Student: The target is a DUF3509 domain-containing protein from Pseudomonas, possibly just one domain of it: MDKYISRFMTETGCQLELERGPTGICFKAISNDGQCLGQRHLSTSQLGNGALVQAVMLDFIAQVRRLLERDGRTIAKPASSLRDNSDPAPGS

The starting design is a 94-residue minibinder: QSRIRLRYASKREKRRAIRGLRMTVALLREMPELSELYRALKSVVRQLERMPSLEATVLVPNRQADRIRELLKSNAEQEGLSIPDIELEKEANQ

Predicted structure:
């Protein structure tokens, strides 16, 4: 989980707020100006599936990046997350 | 569309990988915001089930190809399997 939080912030330039509840975790993407750009909820059963958690988080990153691009915002780093890791484009 | 080539170490490992992917598909069904990824992964599972070989090539939409590749890796790790040899080839445009 922590690696996806760090990756989210690096790849979107946004903060990721987590709210734990009895049924799971809500993840909120907060822009630098404090605007919520989106959210996802993962239930306790979903959190137990690492492949699902990875898929949800990587898709959430991609969605936030698309919203930032649509609004003309600068993206801090290329979407290297669509590959194995950030090594293919280190020149950020 | 993109092509993903996979090689599993054994039939047992391929069956376990498919089972894990089916579980992931079932959980993705509950998330309508990920419907495109859900459909793509479901299609991948169906393609793998049709191929008896340990080497398989599956077709995926370009938009989901990187996500599917990461899912295949994460699923193998979660199931305690050898990470399959995975190659992604995107279709060239004119």
């Amino acid at each position: 989980m922590d690696k996806y939080i760090s990756r989210f912030m690096t790849e979107t330039g946004c903060q990721l707020e987590l709210e734990r509840g009895p049924t799971g975790i809500c993840f909120k993407a907060i822009s630098n100006d404090g605007q919520c750009l989106g959210q996802r909820h993962l239930s306790t059963s979903q959190l137990g599936n690492g492949a699902l958690v990875q898929a949800v988080m990587l898709d959430f990153i991609a969605q936030v990046r698309r919203l930032l691009e649509r609004d003309g915002r600068t993206i801090a780093k290329p979407a290297s997350s669509l590959r194995d890791n950030s090594d293919p484009a280190p020149g950020s | 569309q993109s092509r993903i080539r996979l090689r599993y170490a054994s039939k047992r490992e391929k069956r376990r990988a498919i089972r894990g992917l089916r579980m992931t598909v079932a959980l993705l069904r509950e998330m309508p915001e990920l419907s495109e990824l859900y459909r793509a992964l479901k299609s991948v599972v169906r393609q793998l089930e049709r191929m008896p070989s340990l080497e398989a090539t599956v077709l995926v939409p370009n938009r989901q190809a990187d996500r599917i590749r990461e899912l295949l890796k994460s699923n193998a790790e979660q199931e305690g399997l050898s990470i399959p040899d995975i190659e992604l080839e995107k279709e060239a445009n004119q």

Where is the site?

Tutor: It centres on the target's mostly helical stretch from Gln46 to Arg66, together with Lys3, Arg7, Arg40 and a loop around Ser81. All structures and outcomes here are computed, and none has been checked by experiment.

Student: Take Arg69Tyr + Leu71Ile, in the binder's third helix. Which binds more strongly, this mutant or the start?

Tutor: Neither; they look equivalent in the predictions. Neither can be placed reliably on the target, so there are no contacts to interpret. The start stays.

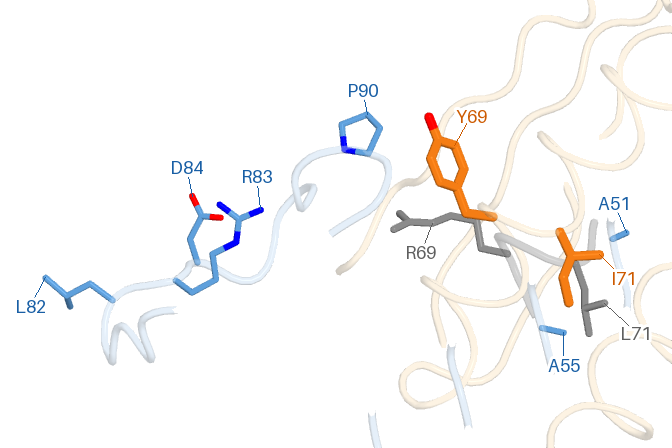
Arg69Tyr + Leu71Ile, with old side chains gray, new ones orange and target residues, including Ala51, Ala55 and Asp84, blue. Only one of the repeated predictions is pictured each time, with dashes for its possible hydrogen bonds; the text goes by what most predictions agree on, which may be fewer bonds.

Student: Does Glu36Arg + Leu71Val, in the second and third helices, gain or lose affinity?

Tutor: It gains predicted affinity and becomes the best design so far. A defined pose appears, with Val71 against target Ala55 and Arg36 hydrogen-bonded to the backbone of target Pro88. Valine may fit where leucine and isoleucine are too large, but either edit could be responsible.

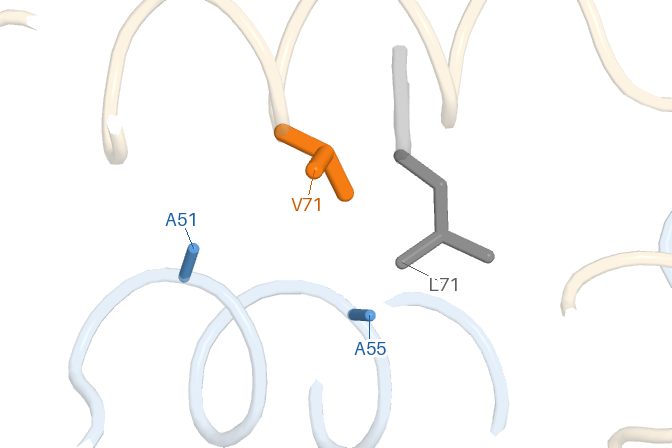
Leu71Val beside target Ala51 and Ala55.

Student: Binder Leu34, in a loop, rests on target Val56 and Asp59, while Gln78, in the third helix, hydrogen-bonds to the backbone of target Gly50 and Ala51. Is Leu34Asn + Gln78Ser neutral?

Tutor: No, it's predicted to be very detrimental, and the pose becomes uncertain. Asparagine is polar and serine may be too short to reach that backbone, so both could contribute.

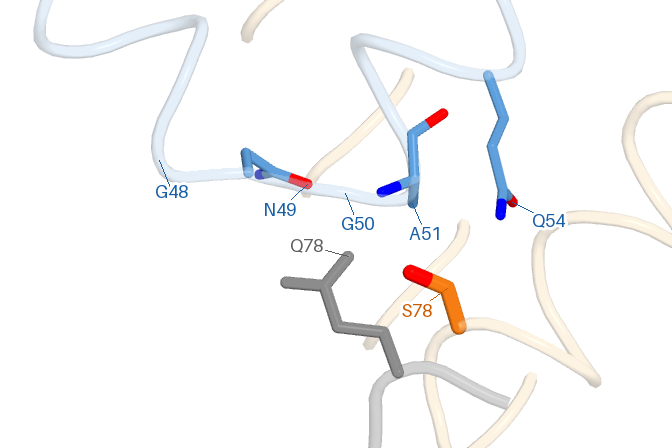
Gln78Ser near target Asn49, Gly50 and Ala51.

Student: Glu33His + Leu34Arg replaces that same leucine and its loop neighbour, which has no consistent partner. How does it rank?

Tutor: The best design so far is predicted to bind far more strongly. The mutant has no dependable placement. Arginine might seem a match for target Asp59, but it plausibly covers the nonpolar Val56 poorly.

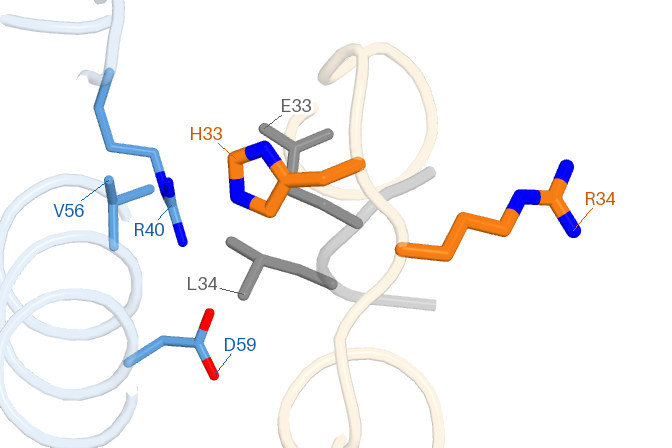
Glu33His + Leu34Arg with target Arg40, Val56 and Asp59.

Student: Leu34Pro + Arg63Pro changes the leucine along with a third-helix arginine that grazes target Asn85. Gain or loss?

Tutor: A loss of predicted affinity. Pro34 keeps target Asp59 but loses Val56, Pro63 makes no lasting contact, and binder Arg67 moves its packing from target Asp59 to Leu58. Lost nonpolar contact could explain it, as could proline's constraints on the backbone.

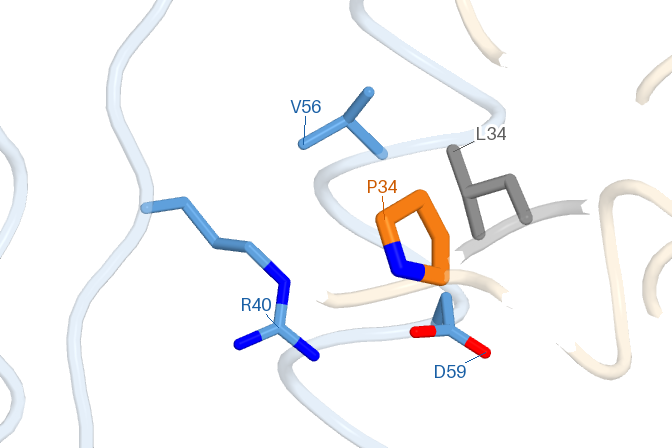
Leu34Pro with target Arg40, Val56 and Asp59.

Student: That Arg67, in the third helix, lies against target Asp59 and forms a salt bridge with it. Is Arg67Ser neutral?

Tutor: No, it's detrimental to modelled binding. Serine only brushes target Leu58 and Asp59. The binder shifts, bringing its Met31 onto target Leu42 and Gln46, and its Arg63 near the similarly charged target Arg66. The salt bridge probably helps hold the binder in register.

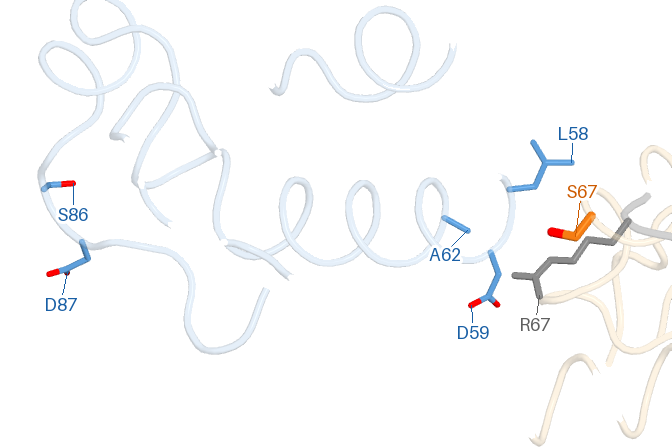
Arg67Ser near target Leu58, Asp59 and Ala62.

Student: How does Leu34Gly alone rank, at the contact with target Val56 and Asp59?

Tutor: The best design so far is expected to bind more strongly, and the mutant's pose is unresolved. This isolates position 34: glycine removes the side chain and probably loosens the loop too.

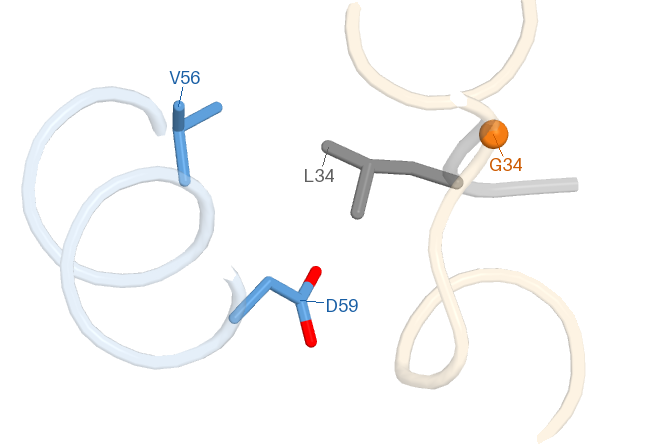
Leu34Gly beside target Val56 and Asp59.

Student: Ser74, in the binder's third helix, touches target Ala51. Does Ser74Ala gain or lose affinity?

Tutor: It gains predicted affinity and is carried forward. Ala74 meets both Ala51 and Gln54 on the target. Alanine favors a helix, and likely suits this close approach better than a hydroxyl that needs a partner.

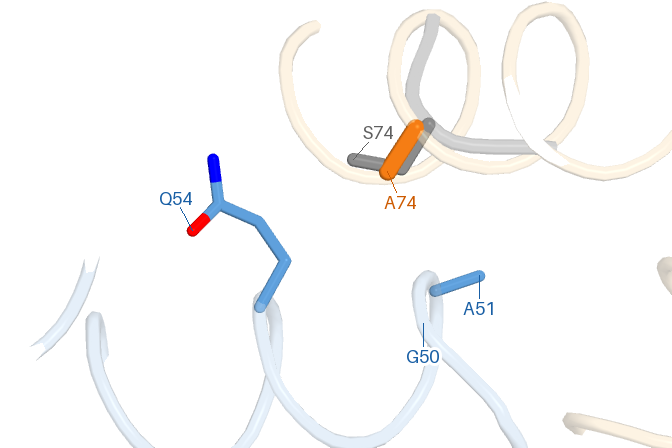
Ser74Ala with target Gly50, Ala51 and Gln54.

Student: Binder Leu37, in the second helix, leans on target Ala55, and Asp66, in the third, has no regular contact. Is Leu37Thr + Asp66Met neutral?

Tutor: No, it's computed to be beneficial, and both edits are kept. Thr37 only skims target Ala55, while Met66 reaches target Ser81. The benefit could come from that added contact, from less crowding near Ala55, or both.

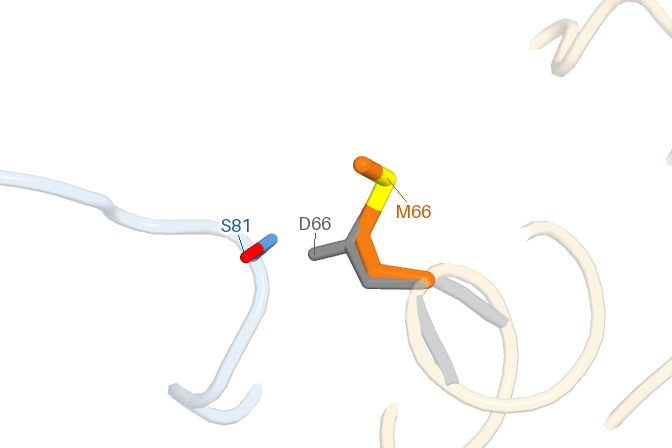
Asp66Met near target Ser81, with the old binder laid onto the new pose.

Student: Leu27, in the binder's first helix, contacts target Asn49 and Leu52. Which binds more strongly, Leu27Tyr or the best design so far?

Tutor: Neither; the predictions look equivalent, so leucine stays. Tyrosine keeps target Leu52 and trades Asn49 for Gln46, apparently an even exchange.

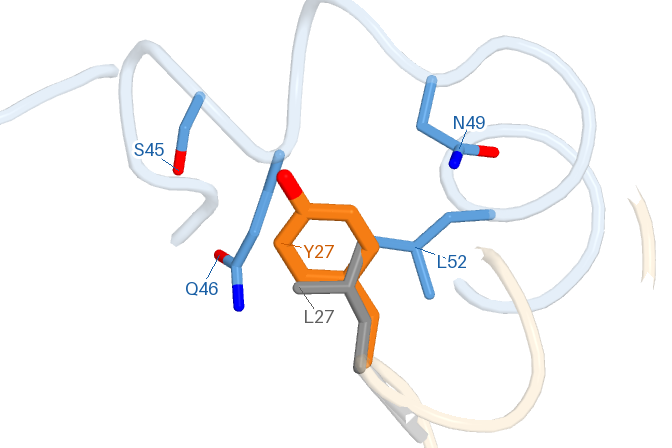
Leu27Tyr with target Gln46, Asn49 and Leu52.

Student: Binder Glu33 now lightly touches target Arg40 and Asp59, and Leu34 still covers target Val56 and Asp59. Does Glu33Met + Leu34Phe gain or lose?

Tutor: It loses a great deal of predicted affinity. Yet Met33 settles against target Arg40, and Phe34 keeps leucine's partners. Elsewhere, binder Glu70 leaves target Gln54, while binder Arg67 and Gln78 add contacts. This doesn't explain so large a drop, though the ring may fit poorly.

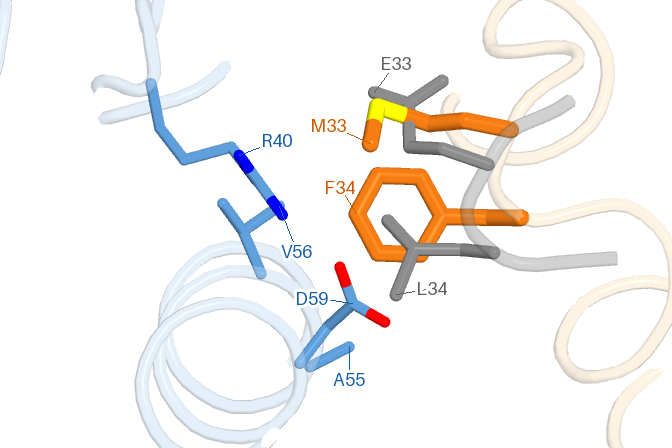
Glu33Met + Leu34Phe with target Arg40, Val56 and Asp59.

Student: Binder Leu28, in the first helix, sits on target Leu52, and Lys90, in a loop, has no stable partner. Is Leu28Asp + Lys90Tyr neutral?

Tutor: No, it's predicted to be severely detrimental. Asp28 merely grazes target Gln46, and Tyr90 stays unengaged. The binder repositions, making some new contacts but breaking the salt bridge from its Glu77 to target Lys3. Putting a charge by the nonpolar target Leu52 is the likelier cause, though it isn't tested alone.

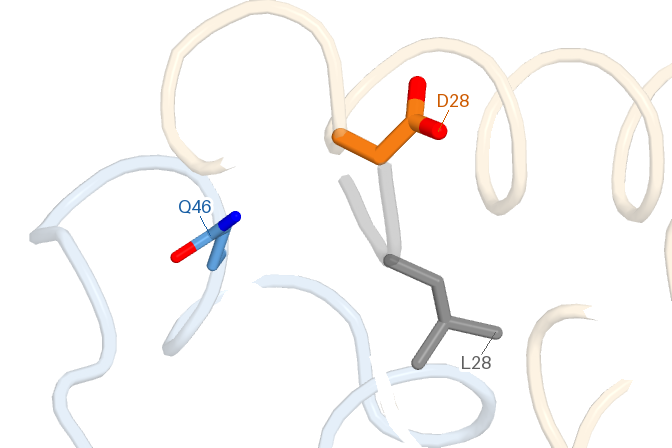
Leu28Asp near target Gln46, with the old binder laid onto the new pose.

Student: In the binder's third helix, Asn62 has no persistent contact and Val71 meets target Ala55. How does Asn62Tyr + Val71Trp rank?

Tutor: The best design so far has much stronger modelled binding, and the mutant finds no convincing pose. Tryptophan may be too bulky to sit against Ala55, although Tyr62 could share the blame.

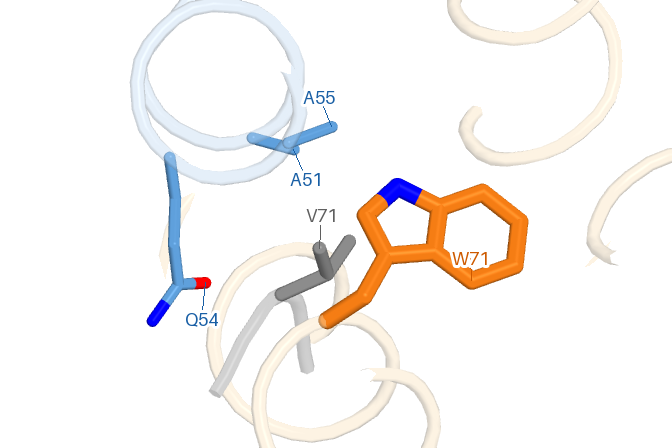
Val71Trp with target Ala51, Gln54 and Ala55.

Student: Leu28Val + Glu77Met changes the leucine on target Leu52 and the third-helix glutamate paired with target Lys3. Does affinity rise or fall?

Tutor: It's predicted to fall. Val28 still reaches Leu52, but Met77 hardly meets Lys3 and cannot form a salt bridge. Both the missing charge and the shorter side chain at 28 may matter.

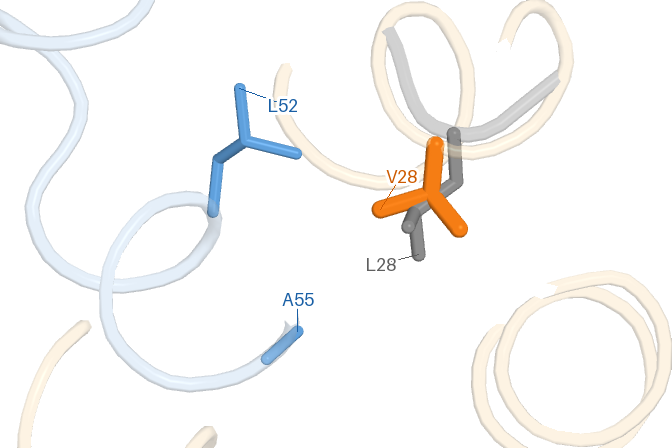
Leu28Val beside target Leu52 and Ala55.

Student: Is Leu27Ile + Thr37Gly neutral? The leucine lies on target Asn49 and Leu52, and the threonine just reaches target Ala55.

Tutor: No, it's highly detrimental in the predictions, leaving no trustworthy pose. Glycine may destabilize the second helix, and isoleucine's branching may alter the fit at 27. Their effects can't be separated.

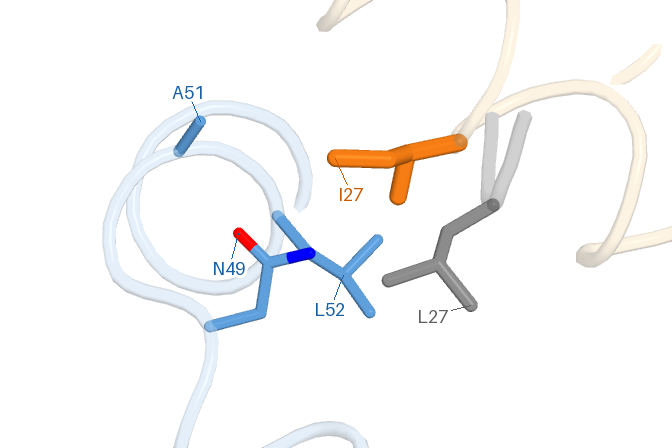
Leu27Ile with target Asn49, Ala51 and Leu52.

Student: Glu70, in the binder's third helix, forms a salt bridge with target Arg7 and lies along target Gln54 and Leu58. Which is stronger, Glu70Trp or the best design so far?

Tutor: Neither; computed binding is about equal, and glutamate stays. Tryptophan gives up the salt bridge, keeps Gln54 and Leu58, and adds packing and a backbone hydrogen bond at target Ser81. These seem to offset the loss.

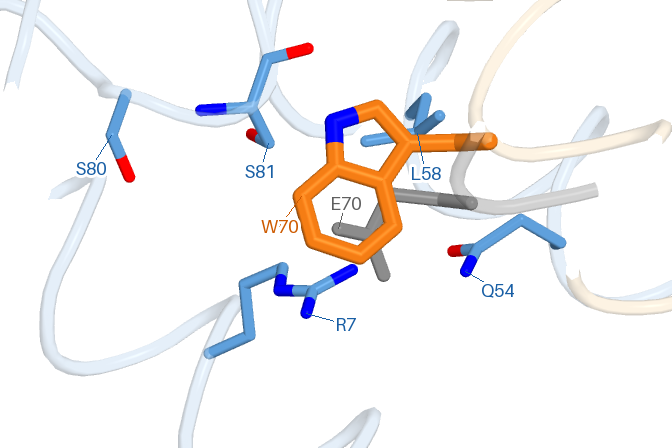
Glu70Trp with target Arg7, Gln54, Leu58 and Ser81.

Student: Leu27Phe + Met31Ala alters the contact with target Asn49 and Leu52, plus a loop methionine resting on target Val56. Gain or loss?

Tutor: A large loss of predicted affinity, with no reliable pose. Since position 27 tolerates tyrosine, uncovering Val56 is the more plausible cause, but Met31Ala isn't tested by itself.

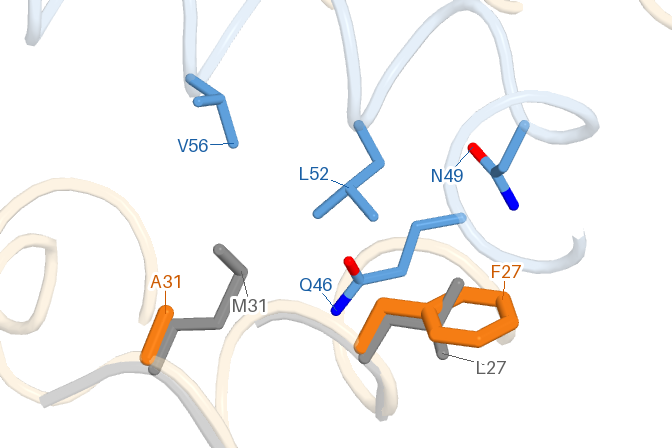
Leu27Phe + Met31Ala laid onto the earlier design's pose, near target Asn49, Leu52 and Val56.

Student: Is Lys90Glu neutral, at that binder loop position with no stable partner?

Tutor: Yes, it's predicted to be neutral, and lysine stays. Glu90 comes near the negative target Asp84, but the repulsion seems to cost little, perhaps because both sit in loops.

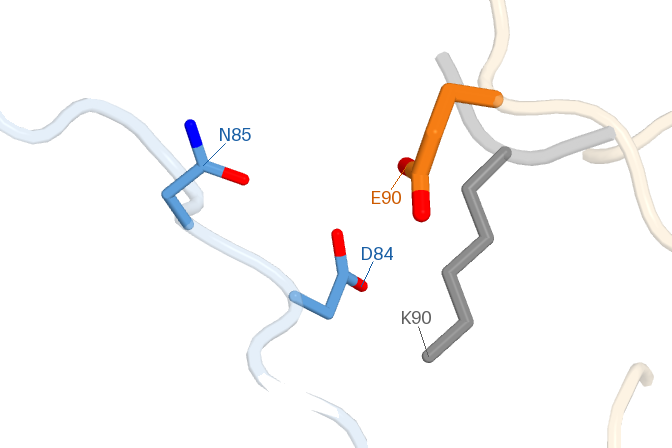
Lys90Glu near target Asp84 and Asn85.

Student: Ser2, in the binder's first strand, has no lasting contact. Gln78 touches target Asn49 and hydrogen-bonds to the backbone of target Gly50 and Ala51. How does Ser2His + Gln78Met rank?

Tutor: The best design so far is predicted to bind more strongly. His2 remains unengaged, and Met78 keeps Asn49 but loses the hydrogen bonds. That suggests the glutamine's amide matters, consistent with the mutant containing Gln78Ser, though neither isolates it.

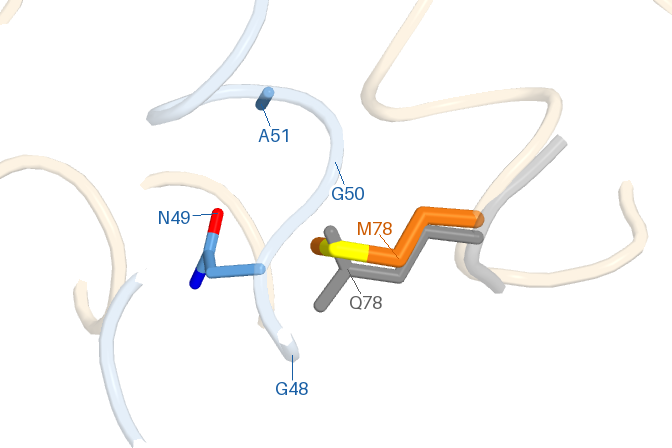
Gln78Met with target Asn49, Gly50 and Ala51.

Student: Which design is best overall?

Tutor: The one carrying Glu36Arg + Leu37Thr + Asp66Met + Leu71Val + Ser74Ala: QSRIRLRYASKREKRRAIRGLRMTVALLREMPELSRTYRALKSVVRQLERMPSLEATVLVPNRQAMRIREVLKANAEQEGLSIPDIELEKEANQ

It has a confidently modelled interface and is predicted to bind far better than the start.

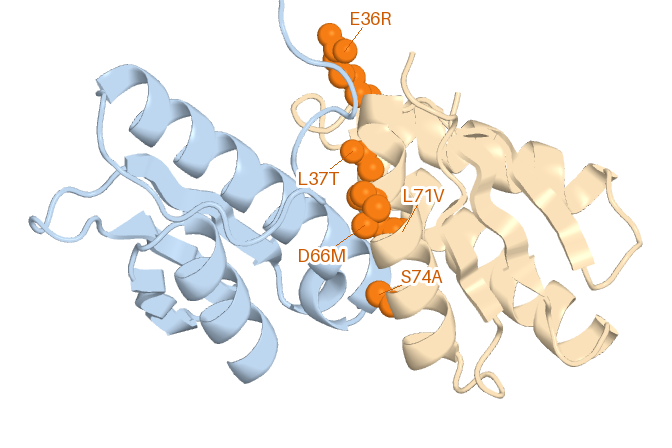
The whole final complex, with the target pale blue, the binder pale orange and side chains that differ from the start as orange spheres.

Student: So what does this target want from a binder?

Tutor: The predictions favor nonpolar cover for target Leu52 and Val56, supplied by binder Leu27, Leu28, Met31 and Leu34. Facing target Ala51 and Ala55, they favor compact side chains, Ala74 and Val71. Thr37 and Met66 are favored as a pair.

Polar contacts surround that core. Binder Gln78 bonds to the target backbone at Gly50 and Ala51, and binder Thr24 to target Asn49. Binder Arg67, Glu70 and Glu77 pair with target Asp59, Arg7 and Lys3, respectively. There is some latitude, since the binder tolerates tyrosine at 27, tryptophan at 70 and glutamate at 90.

Most directly, the predictions argue against stripping the binder's side chain at 34 or shortening Arg67 to serine, and every mutant that replaces Leu34 fares worse. With less certainty, because the edits come in pairs, they disfavor a charge at 28, alanine at 31, glycine at 37, great bulk at 71, and losing the charge at 77 or the amide at 78.